A two-helix minibinder against YqeC

A histidine, set between a proline and a glutamate in a surface loop, was the landmark of this site on the selenium-dependent hydroxylase accessory protein YqeC from Eubacteriales. The binder was a 64-residue miniprotein with two helices. Every structure and binding outcome here is a computed prediction, with no measurement behind it.

Target sequence: MDWVRTLQIRPGVTAVIGGGGKTSLLWTLGEELAKKGRKVLLCTTTKIFPFDGLPCVTETGTDALLAARARRNLVCAGTLLDSGKLTAPAAPMAQLQTLFDYVLVEADGSAHLPLKAHAPHEPMIPMEAVQTICVVGASGFGKPIREAAHRPELYARLAGASETDPVTPERAAVVLTAEKLHTRVLVNQAELAVSEAKKLVGLLDCPAVAGSLKLGKIF

Starting binder: MASDEEERDLDELFREFNRERNEVYNRLKAEHGDDIDDDEIDRALQPVWDKYQRKRAERRRRYR

Here is the predicted structure of the unmutated complex.
């Protein structure tokens, strides 16, 4: 599966927002690009756990980052917090984008939920981003908004619904359109609700794909 | 789907919004550090968000 082509990932900074597999998307795109010989940085503007199996540059100077880039095509960078999570790298995005062919940024927290609505300060998208991918988890379809969406009261309000109402493709499309924080959508985990995932793709006014990062497939 | 002209206009509008949002956020953090919480930041950003939505609605009506 060629996710970079499917999602039309351009060189430069890509922000990933939403829920339902943001970290998996960063990893998947990063590995594909690195195998093609591109220099790739994975990072965050919020707080994430480290990527399993990928050492992260946590030093404040750029020397360690440049050394890691020389040794491997795929690099993670961030500032290690006492919680064990990573936050933003010390180097500014303006500098990072000159050091790598691609910078892939997890720009949003979702409390591990498949969907979310956004407070005004969210997502923290770098000004340098050339595109923003919003991930929606199909695992949320059919579940009450309260159980499936981060910031469920806001999500329900945007959807014109109650927190006890199910997430539907129609409601998800209303929320995404009302916020319009993205340039394209990946409906991930689509194997769990193929019909609903495809319906959401058809309701959106931006490029969108229903797929499974886990299975490496488009539906 | 939006036309190419409409997409460029909406993309430019989003970039203006995101720049303004980042500027307000960074100013508040520089002035208050950790003394300002997310709710206070969100109240300050609400007019920026409202302006973005109003302009977006106006532009989409123009292209209907």
């Amino acid at each position: 599966m060629d996710w970079v082509r499917t999602l039309q990932i351009r060189p430069g900074v890509t922000a990933v927002i939403g829920g339902g597999g943001k970290t998996s998307l960063l990893w998947t795109l990063g590995e594909e690009l690195a195998k093609k010989g591109r220099k790739v940085l994975l990072c965050t503007t919020t707080k994430i756990f480290p990527f399993d199996g990928l050492p992260c540059v946590t030093e404040t100077g750029t020397d360690a980052l440049l050394a890691a880039r020389a040794r491997r095509n795929l690099v993670c960078a961030g500032t290690l917090l006492d919680s064990g999570k990573l936050t933003a790298p010390a180097a500014p995005m303006a500098q990072l984008q000159t050091l790598f062919d691609y910078v892939l940024v997890e720009a949003d927290g979702s409390a591990h939920l498949p969907l979310k609505a956004h407070a005004p300060h969210e997502p923290m998208i770098p000004m340098e981003a050339v595109q923003t991918i919003c991930v929606v988890g199909a695992s949320g379809f059919g579940k009450p908004i309260r159980e499936a969406a981060h910031r469920p009261e806001l999500y329900a309000r945007l959807a014109g619904a109650s927190e006890t109402d199910p997430v539907t493709p129609e409601r998800a499309a209303v929320v995404l359109t009302a916020e319009k924080l993205h340039t394209r959508v990946l409906v991930n985990q689509a194997e769990l609700a193929v019909s609903e995932a495809k319906k959401l793709v058809g309701l959106l006014d931006c490029p969108a794909v229903a797929g499974s990062l886990k299975l490496g497939k488009i539906f | 789907m939006a036309s190419d002209e409409e997409e460029r206009d909406l993309d430019e509008l989003f970039r203006e919004f995101n720049r303004e949002r980042n500027e307000v956020y960074n100013r508040l953090k520089a002035e208050h550090g950790d003394d300002i919480d997310d709710d206070e930041i969100d109240r300050a950003l609400q007019p920026v968000w409202d302006k973005y939505q109003r302009k977006r609605a106006e532009r989409r009506r123009r292209y209907r």

In the starting model, binder residues Y25, D38, D42 and L45 surrounded that histidine, H121. Along the binder's first helix, F14 rested on target I125 and L181, while N18 and R21 hydrogen-bonded to the target's loop backbone. On the second helix, W49, Y52, Q53 and R56 met the target stretch from T177 to L181, and R60 formed a salt bridge with target D205. Each mutant was built on the running best, initially this design, and all swaps were in the binder.

The first mutant, F14→Y + D42→E, was predicted to bind far worse. The model could not place it reliably, so no new contacts could be read. A hydroxyl may have been unwelcome beside the nonpolar target residues I125 and L181, or the longer acid may have spoiled D42's hydrogen bonding to target H121. The two effects could not be separated.

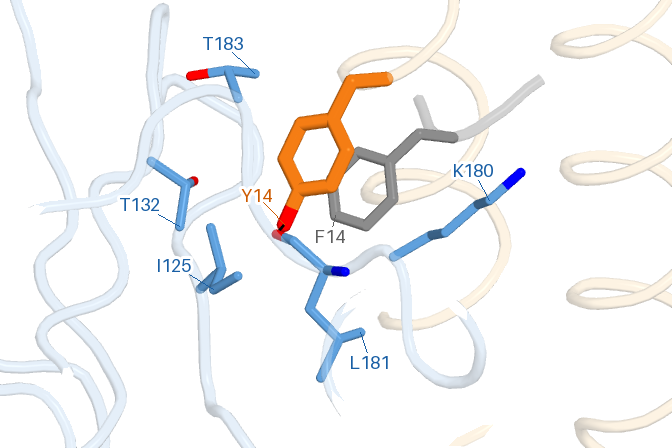
F14→Y near target I125, L181 and T183, with the old side chain in gray, the new one in orange and target residues in blue. Here and below, any dashes link polar atoms that lie close in one sampled model; the text counts only contacts that most of the models share.

F17→P, in the first helix, lowered predicted affinity sharply and left no dependable bound model. Since F17 had only grazed target L181, the likely cause lay within the binder: proline lacks the backbone amide hydrogen that a helix needs and tends to kink it.

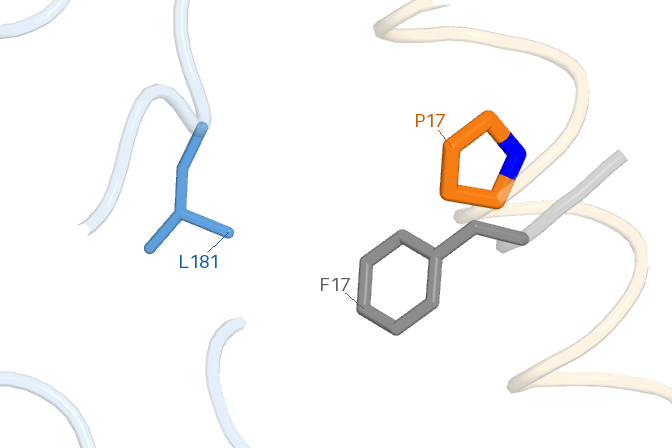
F17→P beside target L181.

With F14→I + R60→Q, the modelled interaction became much weaker. Isoleucine lay against target H182 in place of I125 and L181, and the neutral glutamine gave up the salt bridge to target D205. Binder N18 also lost its hydrogen bond to the target I125 backbone. Either the missing ring or the missing charge could have been responsible.

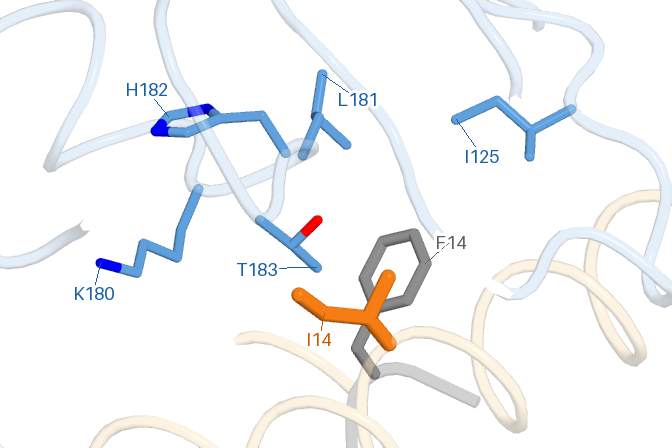
F14→I among target I125, L181 and H182.

F14→H + R21→Q + N22→I + D42→E was far less likely to bind, by the model, and had no trustworthy placement. The swaps put a more polar ring at position 14 and altered the binder's partners for the target's E122 and P123 backbone, M127 and H121. With so much of that loop affected, no single cause stood out.

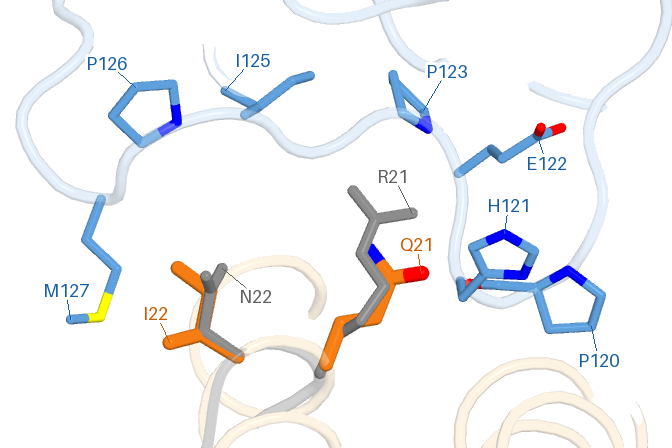
R21→Q and N22→I, laid onto the earlier design's pose, along the target loop from P120 to M127.

F17→Y was predicted to boost binding, and it became the running best. The tyrosine only brushed target P120 and L181, so its own contacts did little to explain the gain. Nearby, binder R21 traded the backbone of target E122 for that of H121, and binder I41 came against H121. A ring with a polar tip may have suited this edge of the interface.

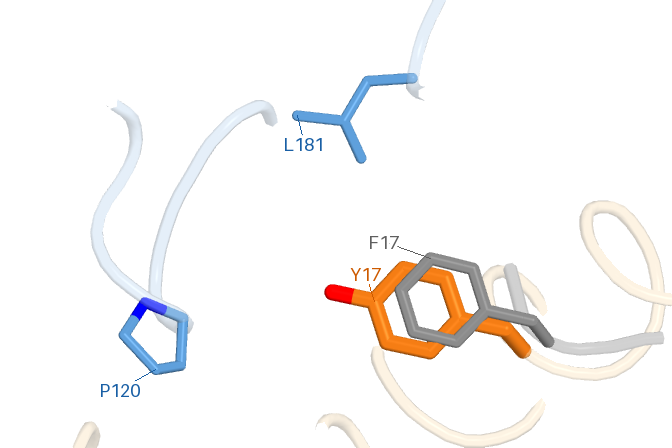
F17→Y beside target P120 and L181.

Predicted affinity was much lower for Y25→R + D38→Y + Q46→L + R60→V. Arginine at 25 kept contact with target M124 but lost H121, as did binder R21 and I41, although the new tyrosine at 38 still touched it. Positions 46 and 60 had little or no target contact before or after. A looser enclosure of the histidine was a plausible cause.

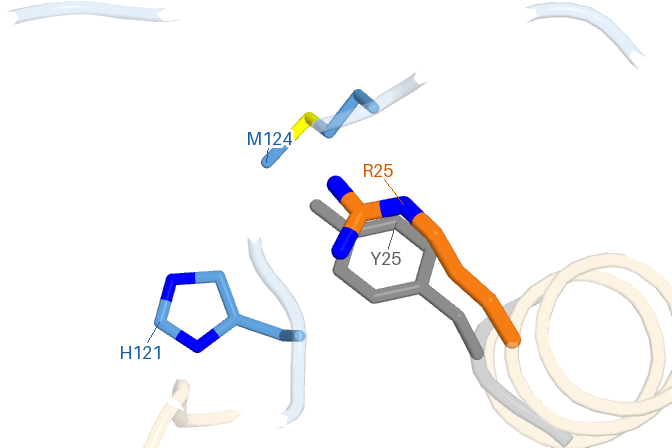
Y25→R beside target H121 and M124.

W49→R, in the second helix, left predicted binding about level and was not kept. Tryptophan had covered target E179 and L181, whereas arginine lay along K180, and the binder shifted. Binder D11 gained salt bridges to target R10 and R184, and binder E7 reached target P207, while R21 let go of target P120 and H121. These gains and losses apparently cancelled.

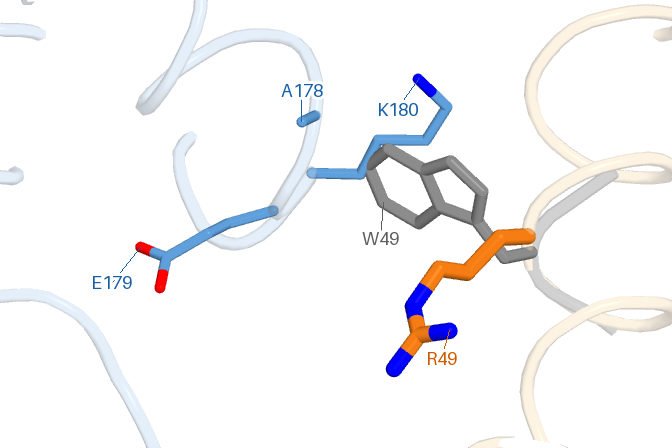
W49→R near target A178, E179 and K180, with the old binder laid onto the new pose.

L45→F was predicted to diminish binding severely. The leucine had fitted against target P120 and H121 from the second helix, and with phenylalanine the model settled on no convincing complex. The larger, stiffer side chain probably did not fit between the helix and this loop.

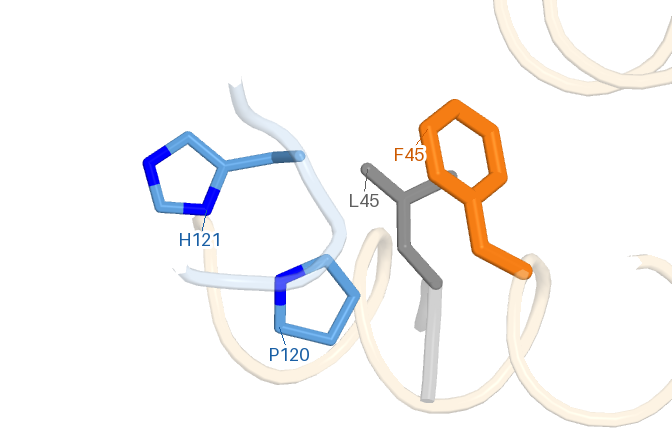
L45→F beside target P120 and H121.

N22→H made no appreciable difference to predicted affinity, and the running best stood. Histidine preserved the asparagine's hydrogen bond to the target I125 backbone and added contact with M127. Binder R21, Y25 and I41, however, stopped packing against target H121, which may have offset the addition.

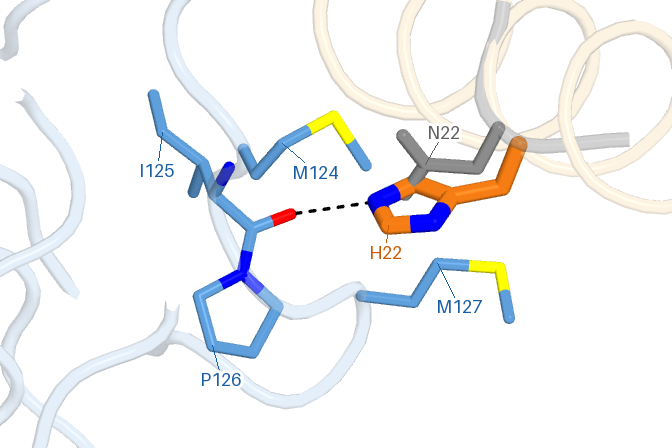
N22→H alongside target M124, I125, P126 and M127.

The modelled interaction grew stronger with E7→M + Q53→A, and both swaps joined Y17 in the running best. E7 had lacked a steady partner, but methionine reached target P207, a natural match for a flexible nonpolar chain. Alanine at 53 gave up a hydrogen bond to the target A178 backbone and sat against K180. The binder shifted, bringing its L10 onto target T183 and its D11 into salt bridges with target R10 and R184, at the cost of some backbone bonds from N18 and R21. Neither swap was tested alone.

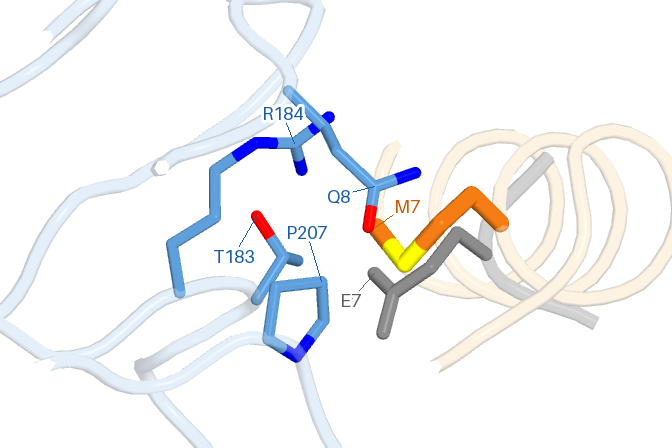
E7→M near target Q8, R184 and P207, with the old binder laid onto the new pose.

R8→F + R21→K was predicted to bind worse. Phenylalanine removed a positive charge from beside target R10 but scarcely met that residue. Lysine failed to keep R21's hydrogen bonds to the backbone of target E122 and P123. Arginine's broad guanidinium group can span neighbouring carbonyls, and losing it may have outweighed any relief from repulsion.

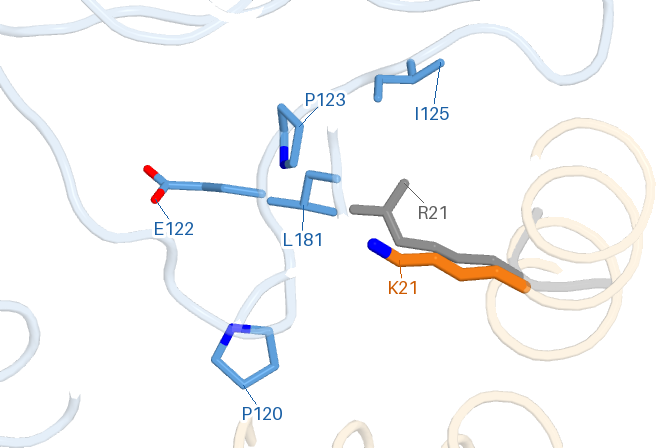
R21→K near target P120, E122, P123 and L181.

For A2→F + N22→H + I41→L + W49→R, predicted affinity was higher, making this the running best. In the binder's N-terminal loop, F2 kept a backbone hydrogen bond to target Q8 and laid its ring on the nonpolar C206 and P207. H22 added a hydrogen bond to the target M127 backbone, L41 stayed on target P120 and H121, and R49 kept only target K180 of the tryptophan's partners. Binder Y17 and R56 gained bonds to the backbone of target K180 and D205, respectively. The swaps at 22 and 49 had each been neutral on an earlier design, which made F2 a tempting explanation, though an unproven one.

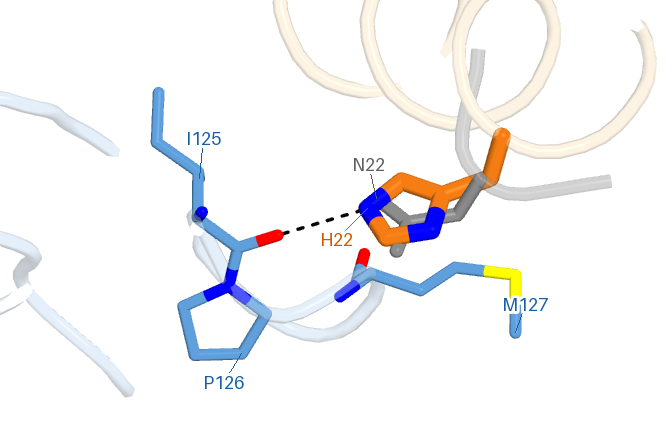
N22→H against target I125, P126 and M127.

By the model, R8→A + N18→R + H22→R + Y52→F was much less likely to bind. R18 exchanged a hydrogen bond to the target P126 backbone for one to A129, and R22 still touched target M127 but lost the histidine's backbone bonds. A8 largely withdrew from target R10, while F52 stayed on target K180 and Y17 lost its bond there. Arginines may have been too long for the close approach to this loop.

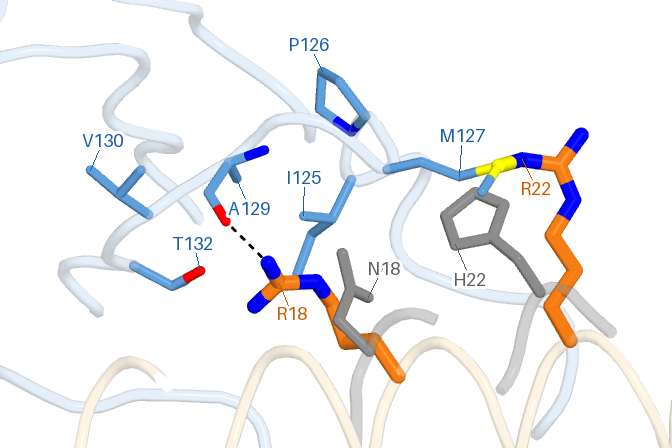
N18→R and H22→R near target I125, P126, M127 and A129.

D11→H + D38→A + D42→A + R60→A weakened the modelled interaction drastically, leaving no credible bound arrangement. The swaps removed the charges that had paired with target R10, R184 and D205, along with the aspartates facing target P120 and H121. These polar side chains probably mattered as a group, but their separate shares were unknown.

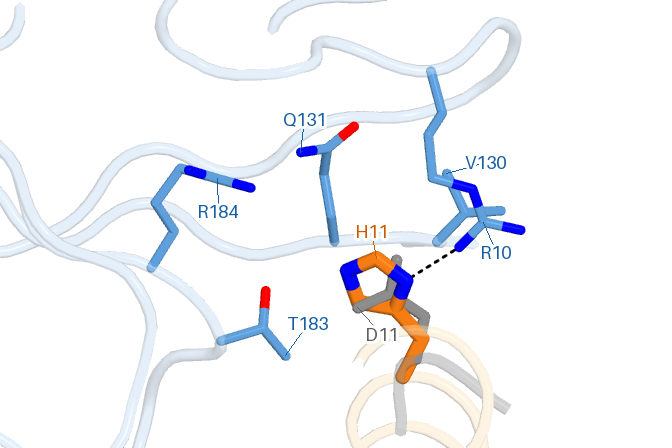
D11→H near target R10, T183 and R184.

With M1→E, predicted binding was essentially unchanged, and the swap was not carried forward. Methionine had touched target Q8, whereas glutamate found no lasting partner, suggesting that this contact at the tip of the chain was dispensable.

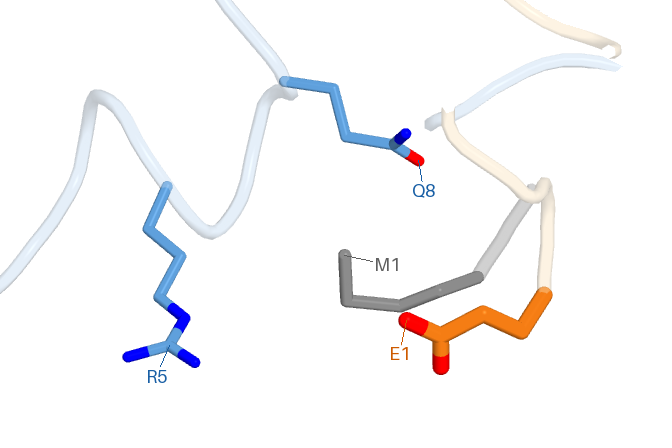
M1→E near target R5 and Q8.

M1→S + M7→Q + R21→F + D38→F was predicted to diminish binding. Serine left target Q8, while glutamine stayed on target P207 and added a hydrogen bond to R184. Both new phenylalanines reached target H121, but D38's hydrogen bond to it disappeared, as did those from binder F2 to target Q8 and from binder Y17 to target K180. The added contacts seemingly could not repay those losses.

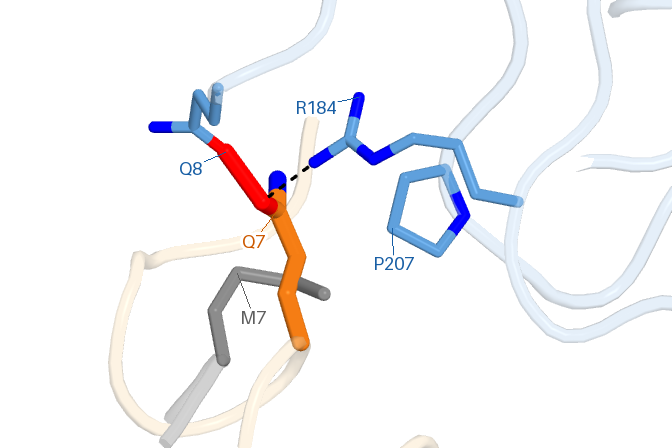
M7→Q among target Q8, R184 and P207.

Predicted affinity fell with R15→Y + R21→F + D38→E + L41→A. Tyrosine kept contact with target V130 and added E128, and position 21 remained marginal. E38 and A41 both retained target P120 but lost H121, although binder Y25 moved against both. A longer acid and a smaller nonpolar group may have fitted the histidine less well.

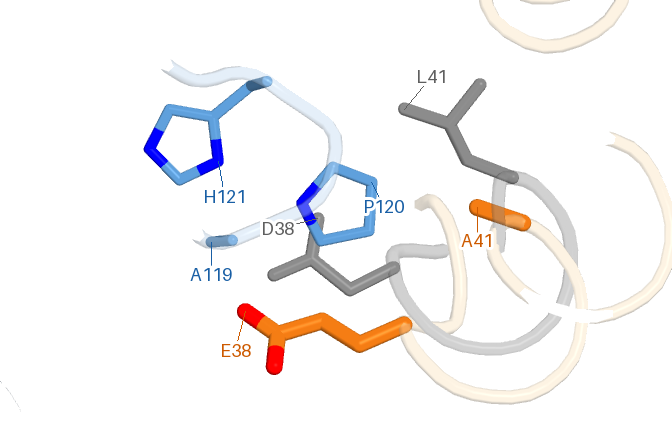
D38→E and L41→A beside target A119, P120 and H121.

F14→M + N18→L + R21→A + L41→I was predicted to bind far worse. Methionine held target T183 but lost the ring's contact with T132, and leucine at 18 touched target I125 but could not replace the hydrogen bond to the P126 backbone. A21 had no steady partner, I41 kept the same neighbours, and binder Y17 came away from target K180. The losses along the first helix were the likeliest cause, though no swap was isolated.

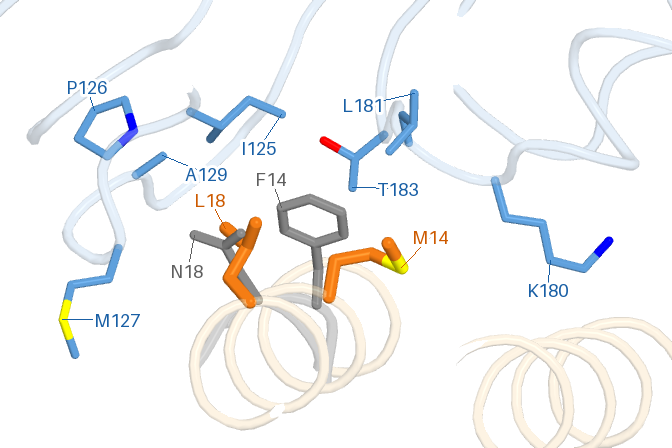
F14→M and N18→L near target I125, P126, L181 and T183.

The best design overall carried A2→F + E7→M + F17→Y + N22→H + I41→L + W49→R + Q53→A. It was predicted to bind far better than the start, and its interface was modelled with confidence.

Final binder: MFSDEEMRDLDELFREYNRERHEVYNRLKAEHGDDIDDDELDRALQPVRDKYARKRAERRRRYR

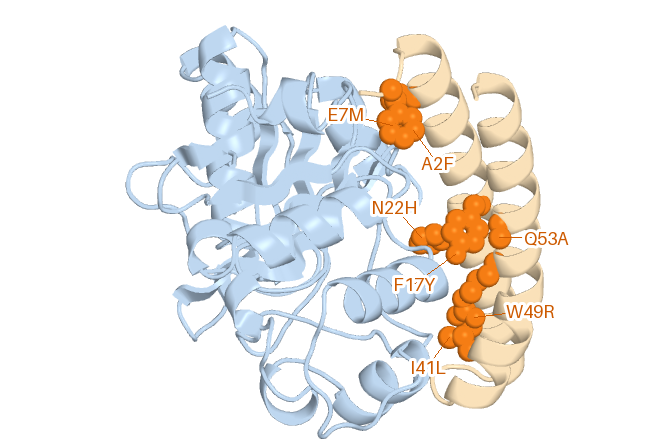
The whole final complex, with the target in pale blue, the binder in pale orange and side chains that differ from the start as orange spheres.

The predictions favored a binder that reached from the target's H121 loop to its P207, with nonpolar F2 and M7 covering that proline. They favored complementary charges, with binder D11 facing target R10 and R184, and binder R56 and R60 facing target D205. Along the first helix, the preferred set was phenylalanine at 14 against target T132 and T183, tyrosine at 17 bonding to the target K180 backbone, and compact hydrogen-bonding residues at 18 and 22 for the target backbone from I125 to M127. On the second helix, D38, L41 and D42 fitted around target P120 and H121, while R49, Y52 and A53 lay against target K180. Of the gains, only F17→Y was shown by a single swap.

The clearest things to avoid were proline at binder position 17 and phenylalanine at 45, each of which sharply lowered predicted affinity alone. Every mutant that replaced binder F14, N18, R21, D38, D42 or R60 was also predicted to bind worse, though always alongside other swaps. On that more tentative evidence, the predictions favored keeping those residues, and preserving hydrogen bonds to the target's loops over trading them for nonpolar bulk.